Substitutions in a minibinder against a Bacteroidales pyrophosphokinase

The starting design was a 76-residue minibinder that laid two helices against a surface formed mostly by loops of its target, 2-amino-4-hydroxy-6-hydroxymethyldihydropteridine pyrophosphokinase from Bacteroidales. All structures and outcomes reported here are predictions from a structural model and have not been verified by experiment.

Target sequence: MVKILVSLGSNIYSKQNIDRARRMLAYYFPDVVFTQSIITTASDGKYPFPFRNVLAVFHSDLPLDEVIQKLKMIEFAMGRQPRDKDAGKVIIDIDLLQYGDEIVRPDDYERAYVQSLLTQLIS

Starting design: MNVTVDELEDIALKLVENGEINDKIDQDIYQQFSLILETEKDAKKRLKKMKEYRDKQNPEWKEQANKVIKAMEEAQ

Backbone model:
């Protein structure tokens, strides 16, 4: 099984949407472990509203592209629409950061909030 | 205004569920008020900024923003 790291983010009703995303992840990946959430306000200026962010670790025998497809299916099931980002609205983003030893999104992985939350995921 | 972002969310979602604010406006109110709560720490200035946002809206949005403000005041 491969160790997988993902980030979850929301800036609209973010407690409810992060909690719903947590439950859906746990359905597909029952061994998932989550960090505490944090609220961030100083993004790179693309989204002016506060985000709630969480990291999650789980394991799977699925190949990388199938894990990505399941994460996209969760985002879609939660009502994510293409036009939401134009209005600065992110109901949910679930980004795959690391798959085994491969860092898939190095810019996101290096963000300060990600590095801070990683300390909560010892195992 | 000592309400947290989590309490704002619970209040706003209850008002949507009860039909007192609608889903076209509620997300804008949530985002604006959560920004005020995170960037302004003085309780009096928070309320002033929320009322300033309310007063800039058309009548329908003004009424709904006011319902959220009133509910937040009652919760603290």

On binder helix 1, D6 and D10 formed salt bridges with target R52 and K15, respectively, while E9 hydrogen-bonded to the target backbone from S14 to Q16. Helix 2 ran along the target loop from N11 to Y13 and continued past target F49 and P50. Both helices touched target Y13. Each mutant was built on and compared with the reference, the best design up to that point, which was initially the starting design.

The first substitution, E38D, shortened a helix 2 glutamate that rested against target I39, T41 and P50. This mutant was predicted to bind more weakly than the reference. D38 reached only target P50, and binder V5 lost contact with target I39. The shorter side chain may have held its charge too near a largely nonpolar patch.

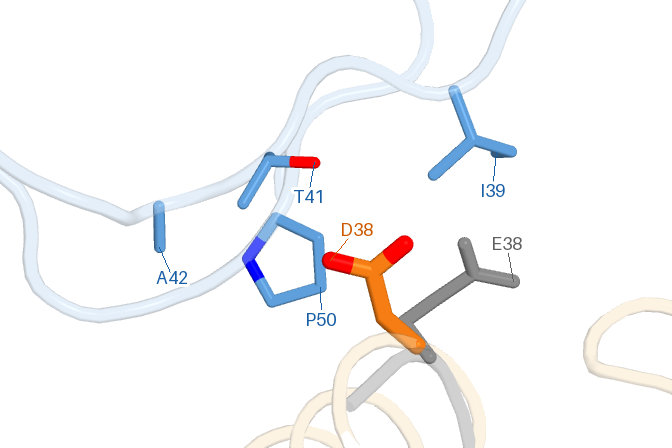
E38D beside target I39, T41, A42 and P50, with the old side chain gray, the new one orange and target residues blue. The close-ups each come from a single predicted structure, whose polar contacts are dashed; some don't hold up in repeat predictions, and the text doesn't count them.

Q27M replaced a helix 2 glutamine that lay against target I12 and Y13 and hydrogen-bonded to target K89. The substitution appeared to leave predicted affinity far lower. The mutant could not be placed reliably on the target. Methionine lacks the amide oxygen, so the loss of a polar partner for the lysine was a plausible cause.

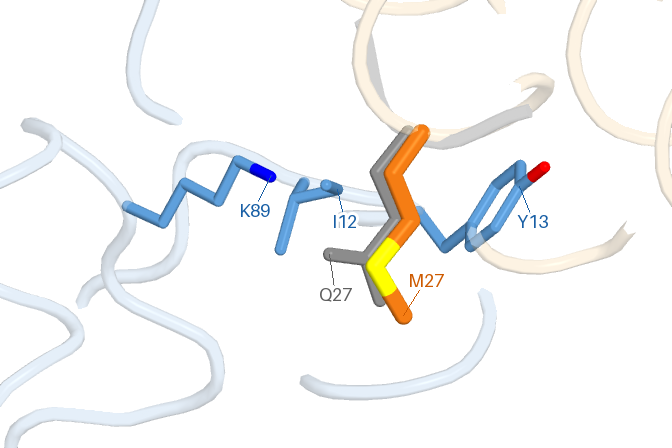
Q27M with target I12, Y13 and K89.

Q31T altered a helix 2 glutamine that hydrogen-bonded to target N11 and to the backbone of target N11 and G88, while touching target I12 and F49. In the model, it was highly unfavorable to binding. No dependable binding arrangement emerged. Threonine was probably too short to bridge the target loops as glutamine had.

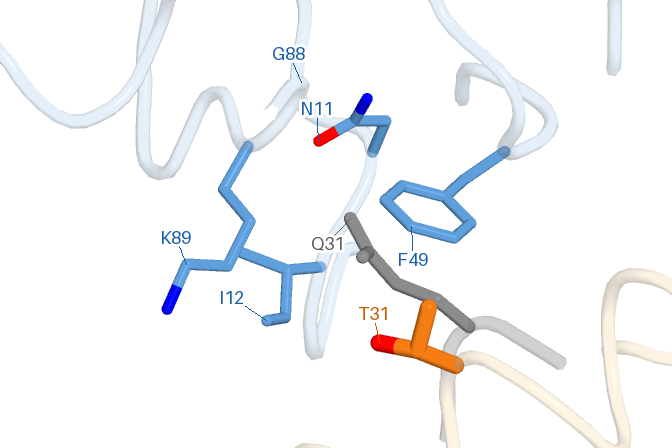
Q31T with target N11, I12, F49, G88 and K89.

Q27E put a charge on the glutamine that contacted target I12, Y13 and K89. The resulting binder was expected to hold the target about as tightly as the reference, which was retained. E27 formed a salt bridge with target K89 and still touched I12, but both it and binder A12 lost contact with target Y13. The new charge pair may have offset the lost packing.

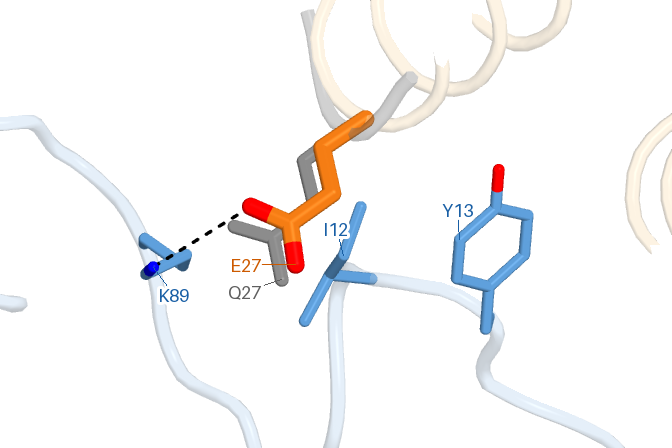
Q27E with target I12, Y13 and K89.

D6S removed the helix 1 carboxylate that paired with target R52. With this substitution, modelled binding weakened sharply. The position of the binder became uncertain, suggesting that the salt bridge helped to anchor helix 1 and that a neutral hydroxyl could not stand in for it.

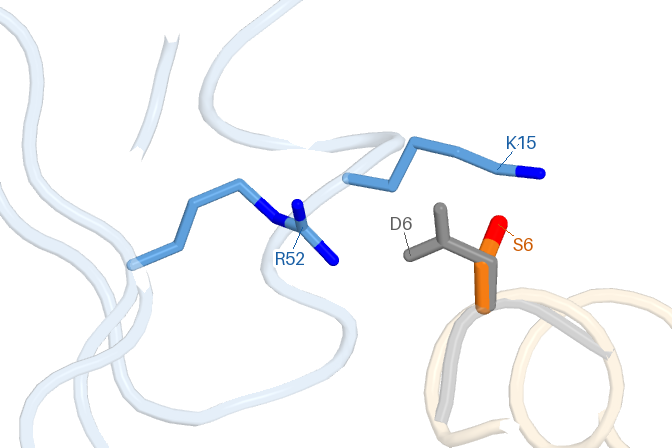
D6S, overlaid on the reference pose, with target K15 and R52.

Y30W enlarged a helix 2 tyrosine that sat against target I12 and Y13 and hydrogen-bonded to the side chain and backbone of target S14. The mutant performed far worse than the reference in the prediction. It gave no well-defined complex. Tryptophan lacks the hydroxyl, and its wider ring probably fitted poorly against the loop.

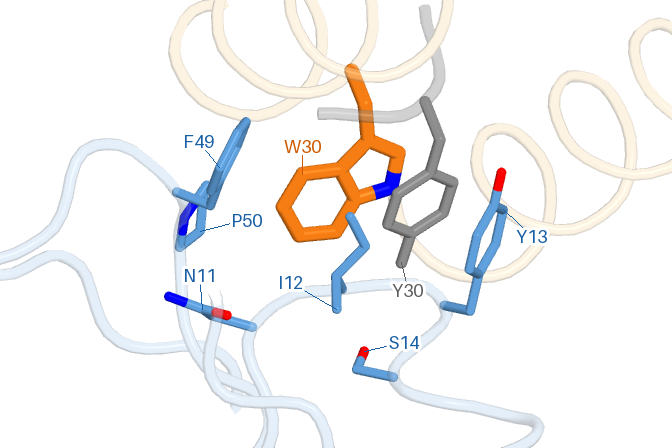
Y30W with target N11, I12, Y13, S14, F49 and P50.

E38V placed a small nonpolar residue where glutamate had touched target I39, T41 and P50. The mutant was predicted to bind more strongly and became the reference. Like aspartate, V38 contacted only target P50, so the extent of contact did not explain the gain. An uncharged side chain may simply have suited the proline's surroundings better.

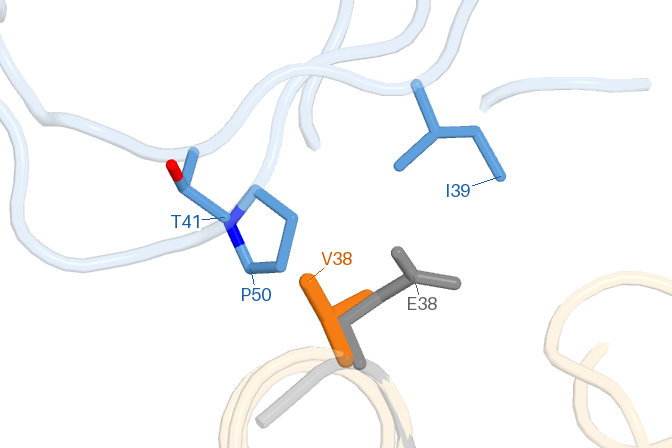
E38V with target I39, T41 and P50.

L13Y, made in the E38V background, replaced a helix 1 leucine lying against target Y13 and Q16. Computed affinity came out far lower. The new tyrosine touched only target Q16. Binder V5 also left target I39, and hydrogen bonds were lost between the binder D26 backbone and target Y13, and between binder Q31 and the target G88 backbone. Such scattered losses suggested that the ring had shifted the whole binder.

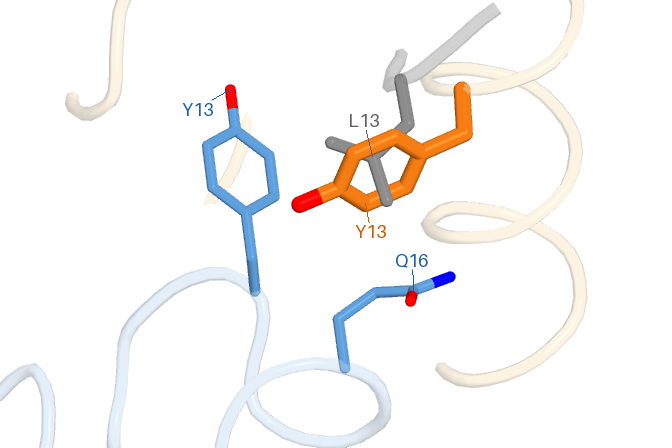
Binder substitution L13Y with target Y13 and Q16.

L35F introduced an aromatic ring at the helix 2 leucine that met target F49 and P50. The model indicated that this was unfavorable to binding. F35 kept only the contact with target P50, although binder D28 gained a salt bridge with target K89. The rigid ring may have been too bulky to settle beside the target's own phenylalanine.

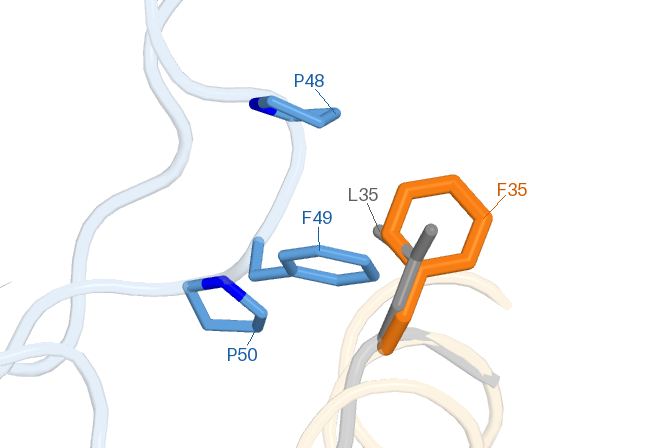
L35F with target P48, F49 and P50.

Q31W exchanged the glutamine that linked target N11 and G88 for a large aromatic residue. This binder was expected to hold the target much less tightly. Its placement was too uncertain for contacts to be assigned. An indole presumably could neither fit between the loops nor reproduce the amide's hydrogen bonds.

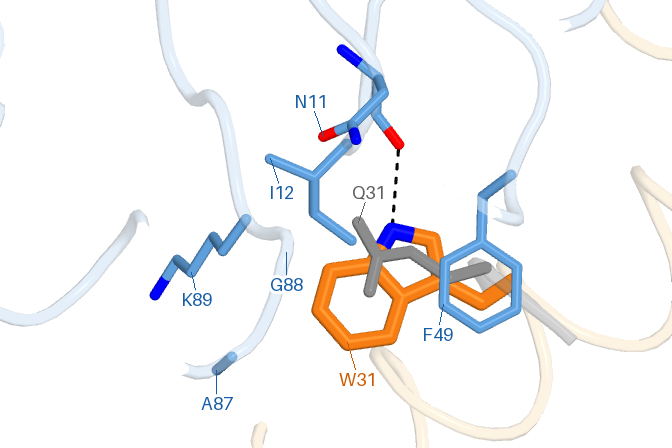
Q31W with target N11, I12, F49, A87, G88 and K89.

L35A trimmed the leucine beside target F49 and P50 to a methyl group. Predicted binding remained essentially unchanged, and the reference kept its leucine. A35 only grazed target P48, F49 and P50. Packing here apparently contributed little, and the site tolerated a smaller residue better than a larger one.

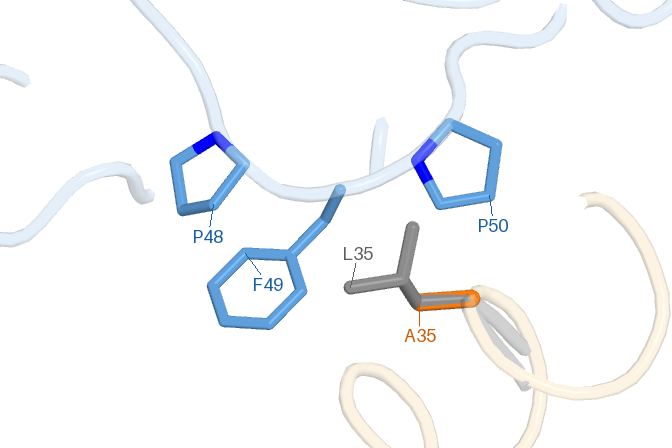
L35A with target P48, F49 and P50.

E9K reversed the charge of the helix 1 glutamate that touched target Y13 and K15 and hydrogen-bonded to the backbone of target S14, K15 and Q16. In the model, the mutant fared far worse than the reference. No reliable pose was obtained. The carboxylate had probably capped exposed backbone amides at the start of a target helix, whereas lysine cannot accept those bonds and would be repelled by target K15.

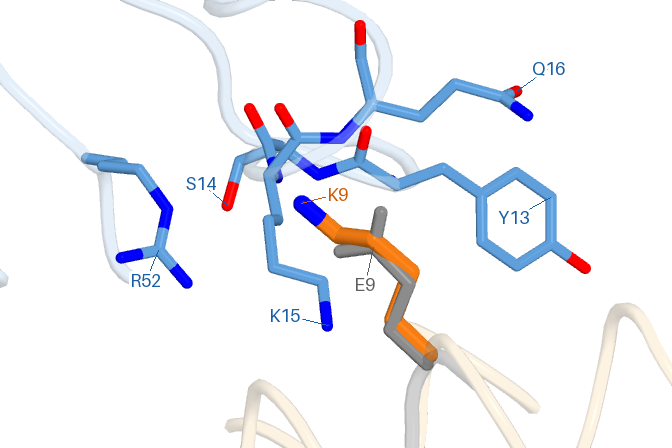
E9K, overlaid on the reference pose, with target Y13, S14, K15, Q16 and R52.

A12R put a long, basic side chain in place of a helix 1 alanine adjoining target Y13. Binding was predicted to be much weaker than that of the reference. The model did not settle on a trustworthy complex. Arginine may have crowded the target tyrosine, though its charge could also have contributed.

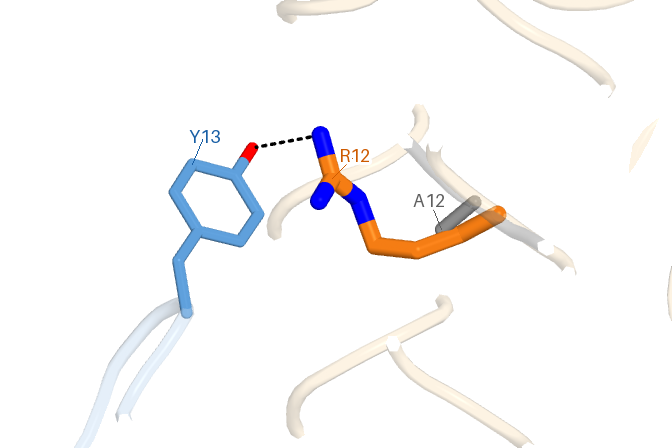
A12R with target Y13.

Q31H substituted an imidazole for the amide that bonded to target N11 and G88. This left computed affinity far lower. H31 still touched target I12 and F49 and bonded to the N11 backbone, but it lost the bonds to the target N11 side chain and G88 backbone. Binder L35 also parted from target F49. Together with the threonine and tryptophan mutants, this implied that the site depended on glutamine's reach and bonding geometry.

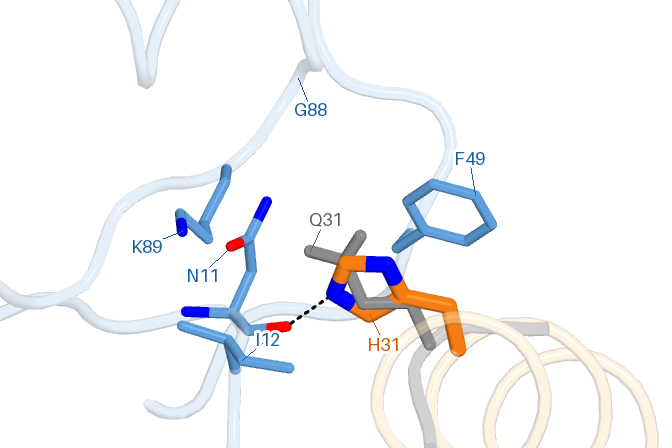
Q31H with target N11, I12, F49, G88 and K89.

L13F placed a phenyl ring at the leucine that contacted target Y13 and Q16. As modelled, it was strongly unfavorable to binding. F13 retained only target Q16, and the hydrogen bonds from the binder D26 backbone to target Y13 and from binder Q31 to target G88 were again lost. The resemblance to L13Y pointed to the ring, more than the hydroxyl, as the likely problem.

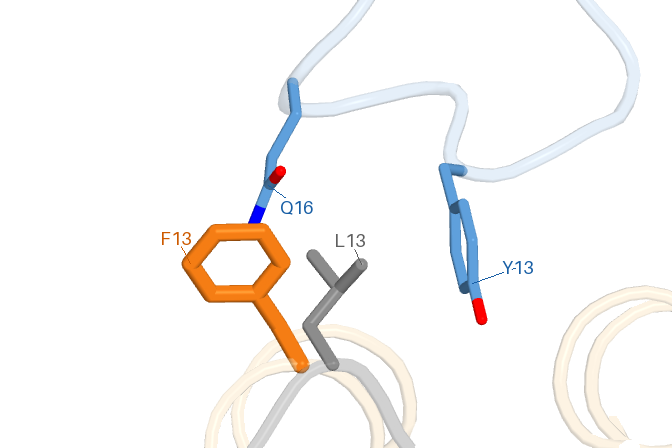
L13F with target Y13 and Q16.

Q32L replaced a helix 2 glutamine that leaned on target F49. The binder was expected to hold the target more tightly, and E38V/Q32L became the reference. L32 made only glancing contact with target F49, while binder D28 gained a salt bridge with target K89. That bridge had also appeared with L35F, so the contacts gave no full explanation. Leucine may have stabilized the helix or better suited the nonpolar neighborhood.

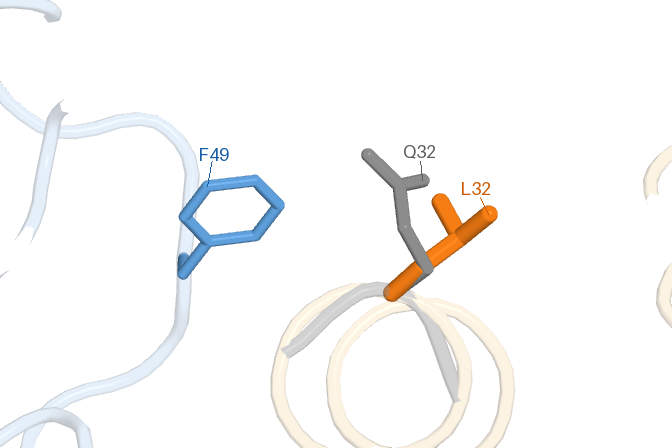
Q32L with target F49.

L32E then put a carboxylate at the leucine that brushed target F49. With this substitution, predicted binding weakened, and leucine was kept. E32 did lie against target F49, but burying part of a charged group beside an aromatic ring probably cost more than the contact returned.

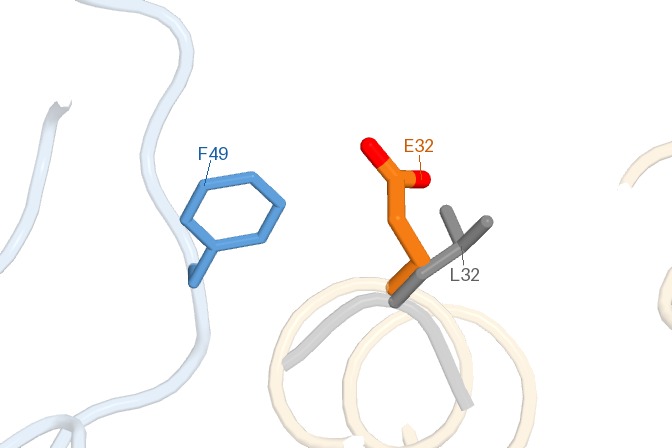
L32E with target F49.

D26A truncated a helix 2 aspartate that touched target Y13 and hydrogen-bonded to it through both side chain and backbone. The mutant outperformed the reference in the prediction and was carried forward. A26 scarcely reached target Y13, which now bonded to binder D23 and the binder Q27 backbone. Binder A12 lost its contact with that tyrosine, and binder D28 its bridge to target K89. Removing the aspartate may have let the tyrosine find better-placed partners.

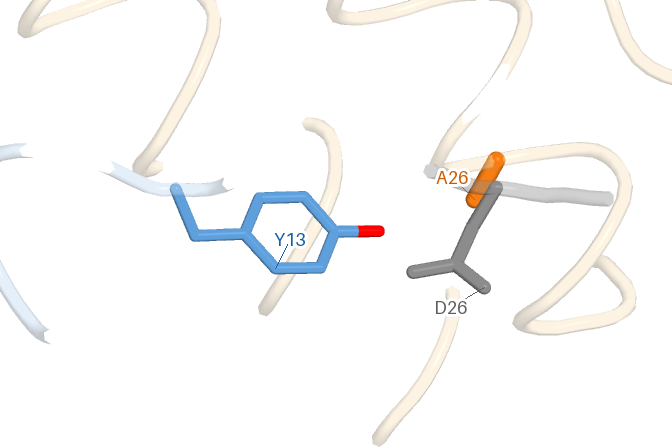
D26A with target Y13.

L13M, made in the E38V/Q32L/D26A background, swapped the leucine against target Y13 and Q16 for an unbranched side chain. The mutant was predicted to bind more weakly than the reference. M13 touched the same residues, so the contacts did not account for the difference. The more flexible methionine may have been costlier to hold in place.

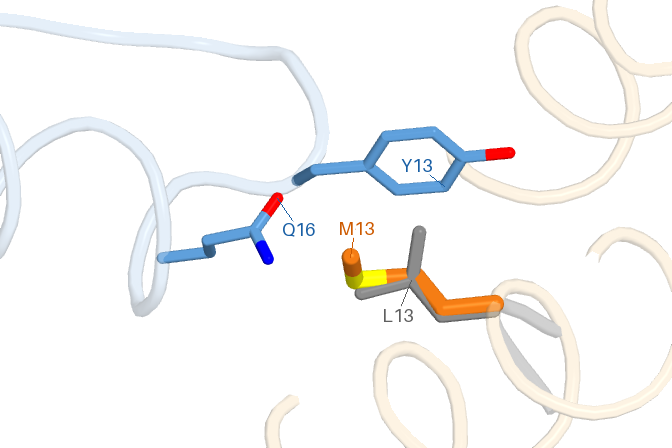
L13M with target Y13 and Q16.

The best design overall was D26A/Q32L/E38V. It was predicted to bind far better than the starting design, and its interface was modelled with confidence.

Final design: MNVTVDELEDIALKLVENGEINDKIAQDIYQLFSLILVTEKDAKKRLKKMKEYRDKQNPEWKEQANKVIKAMEEAQ

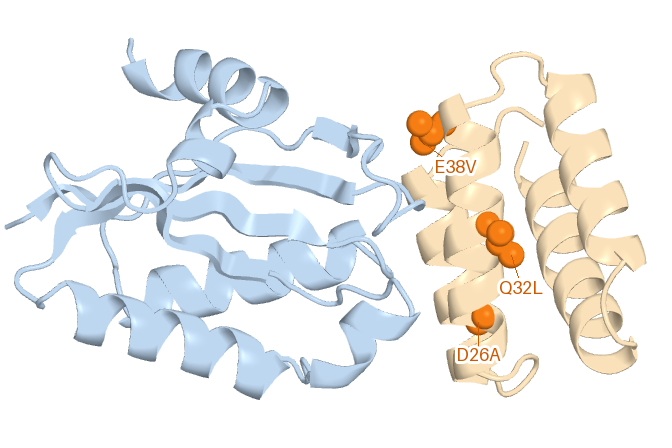
The final complex, with the target pale blue, the binder pale orange and the side chains of binder A26, L32 and V38 as orange spheres.

Overall, the predictions favored a binder that surrounded the target segment from N11 to Q16 with closely fitted side chains. On helix 1, this meant acidic residues at position 6, for target R52, and position 9, for the backbone of target S14 to Q16, together with a small residue at 12 and leucine at 13. On helix 2, it meant tyrosine at 30 for target S14, glutamine at 31 for target N11, and glutamine or glutamate at 27 for target K89.

Around that core, the predictions preferred nonpolar residues of modest size: alanine at binder position 26 beside target Y13, leucine at 32 beside target F49, and valine at 38 beside target P50, with either leucine or alanine at binder position 35. They argued against basic residues at binder positions 9 and 12, aromatic rings at 13 and 35, methionine at 13, and acidic residues at 26, 32 and 38, as well as substitutions that gave up the polar bonds made by binder D6, Q27, Y30 or Q31.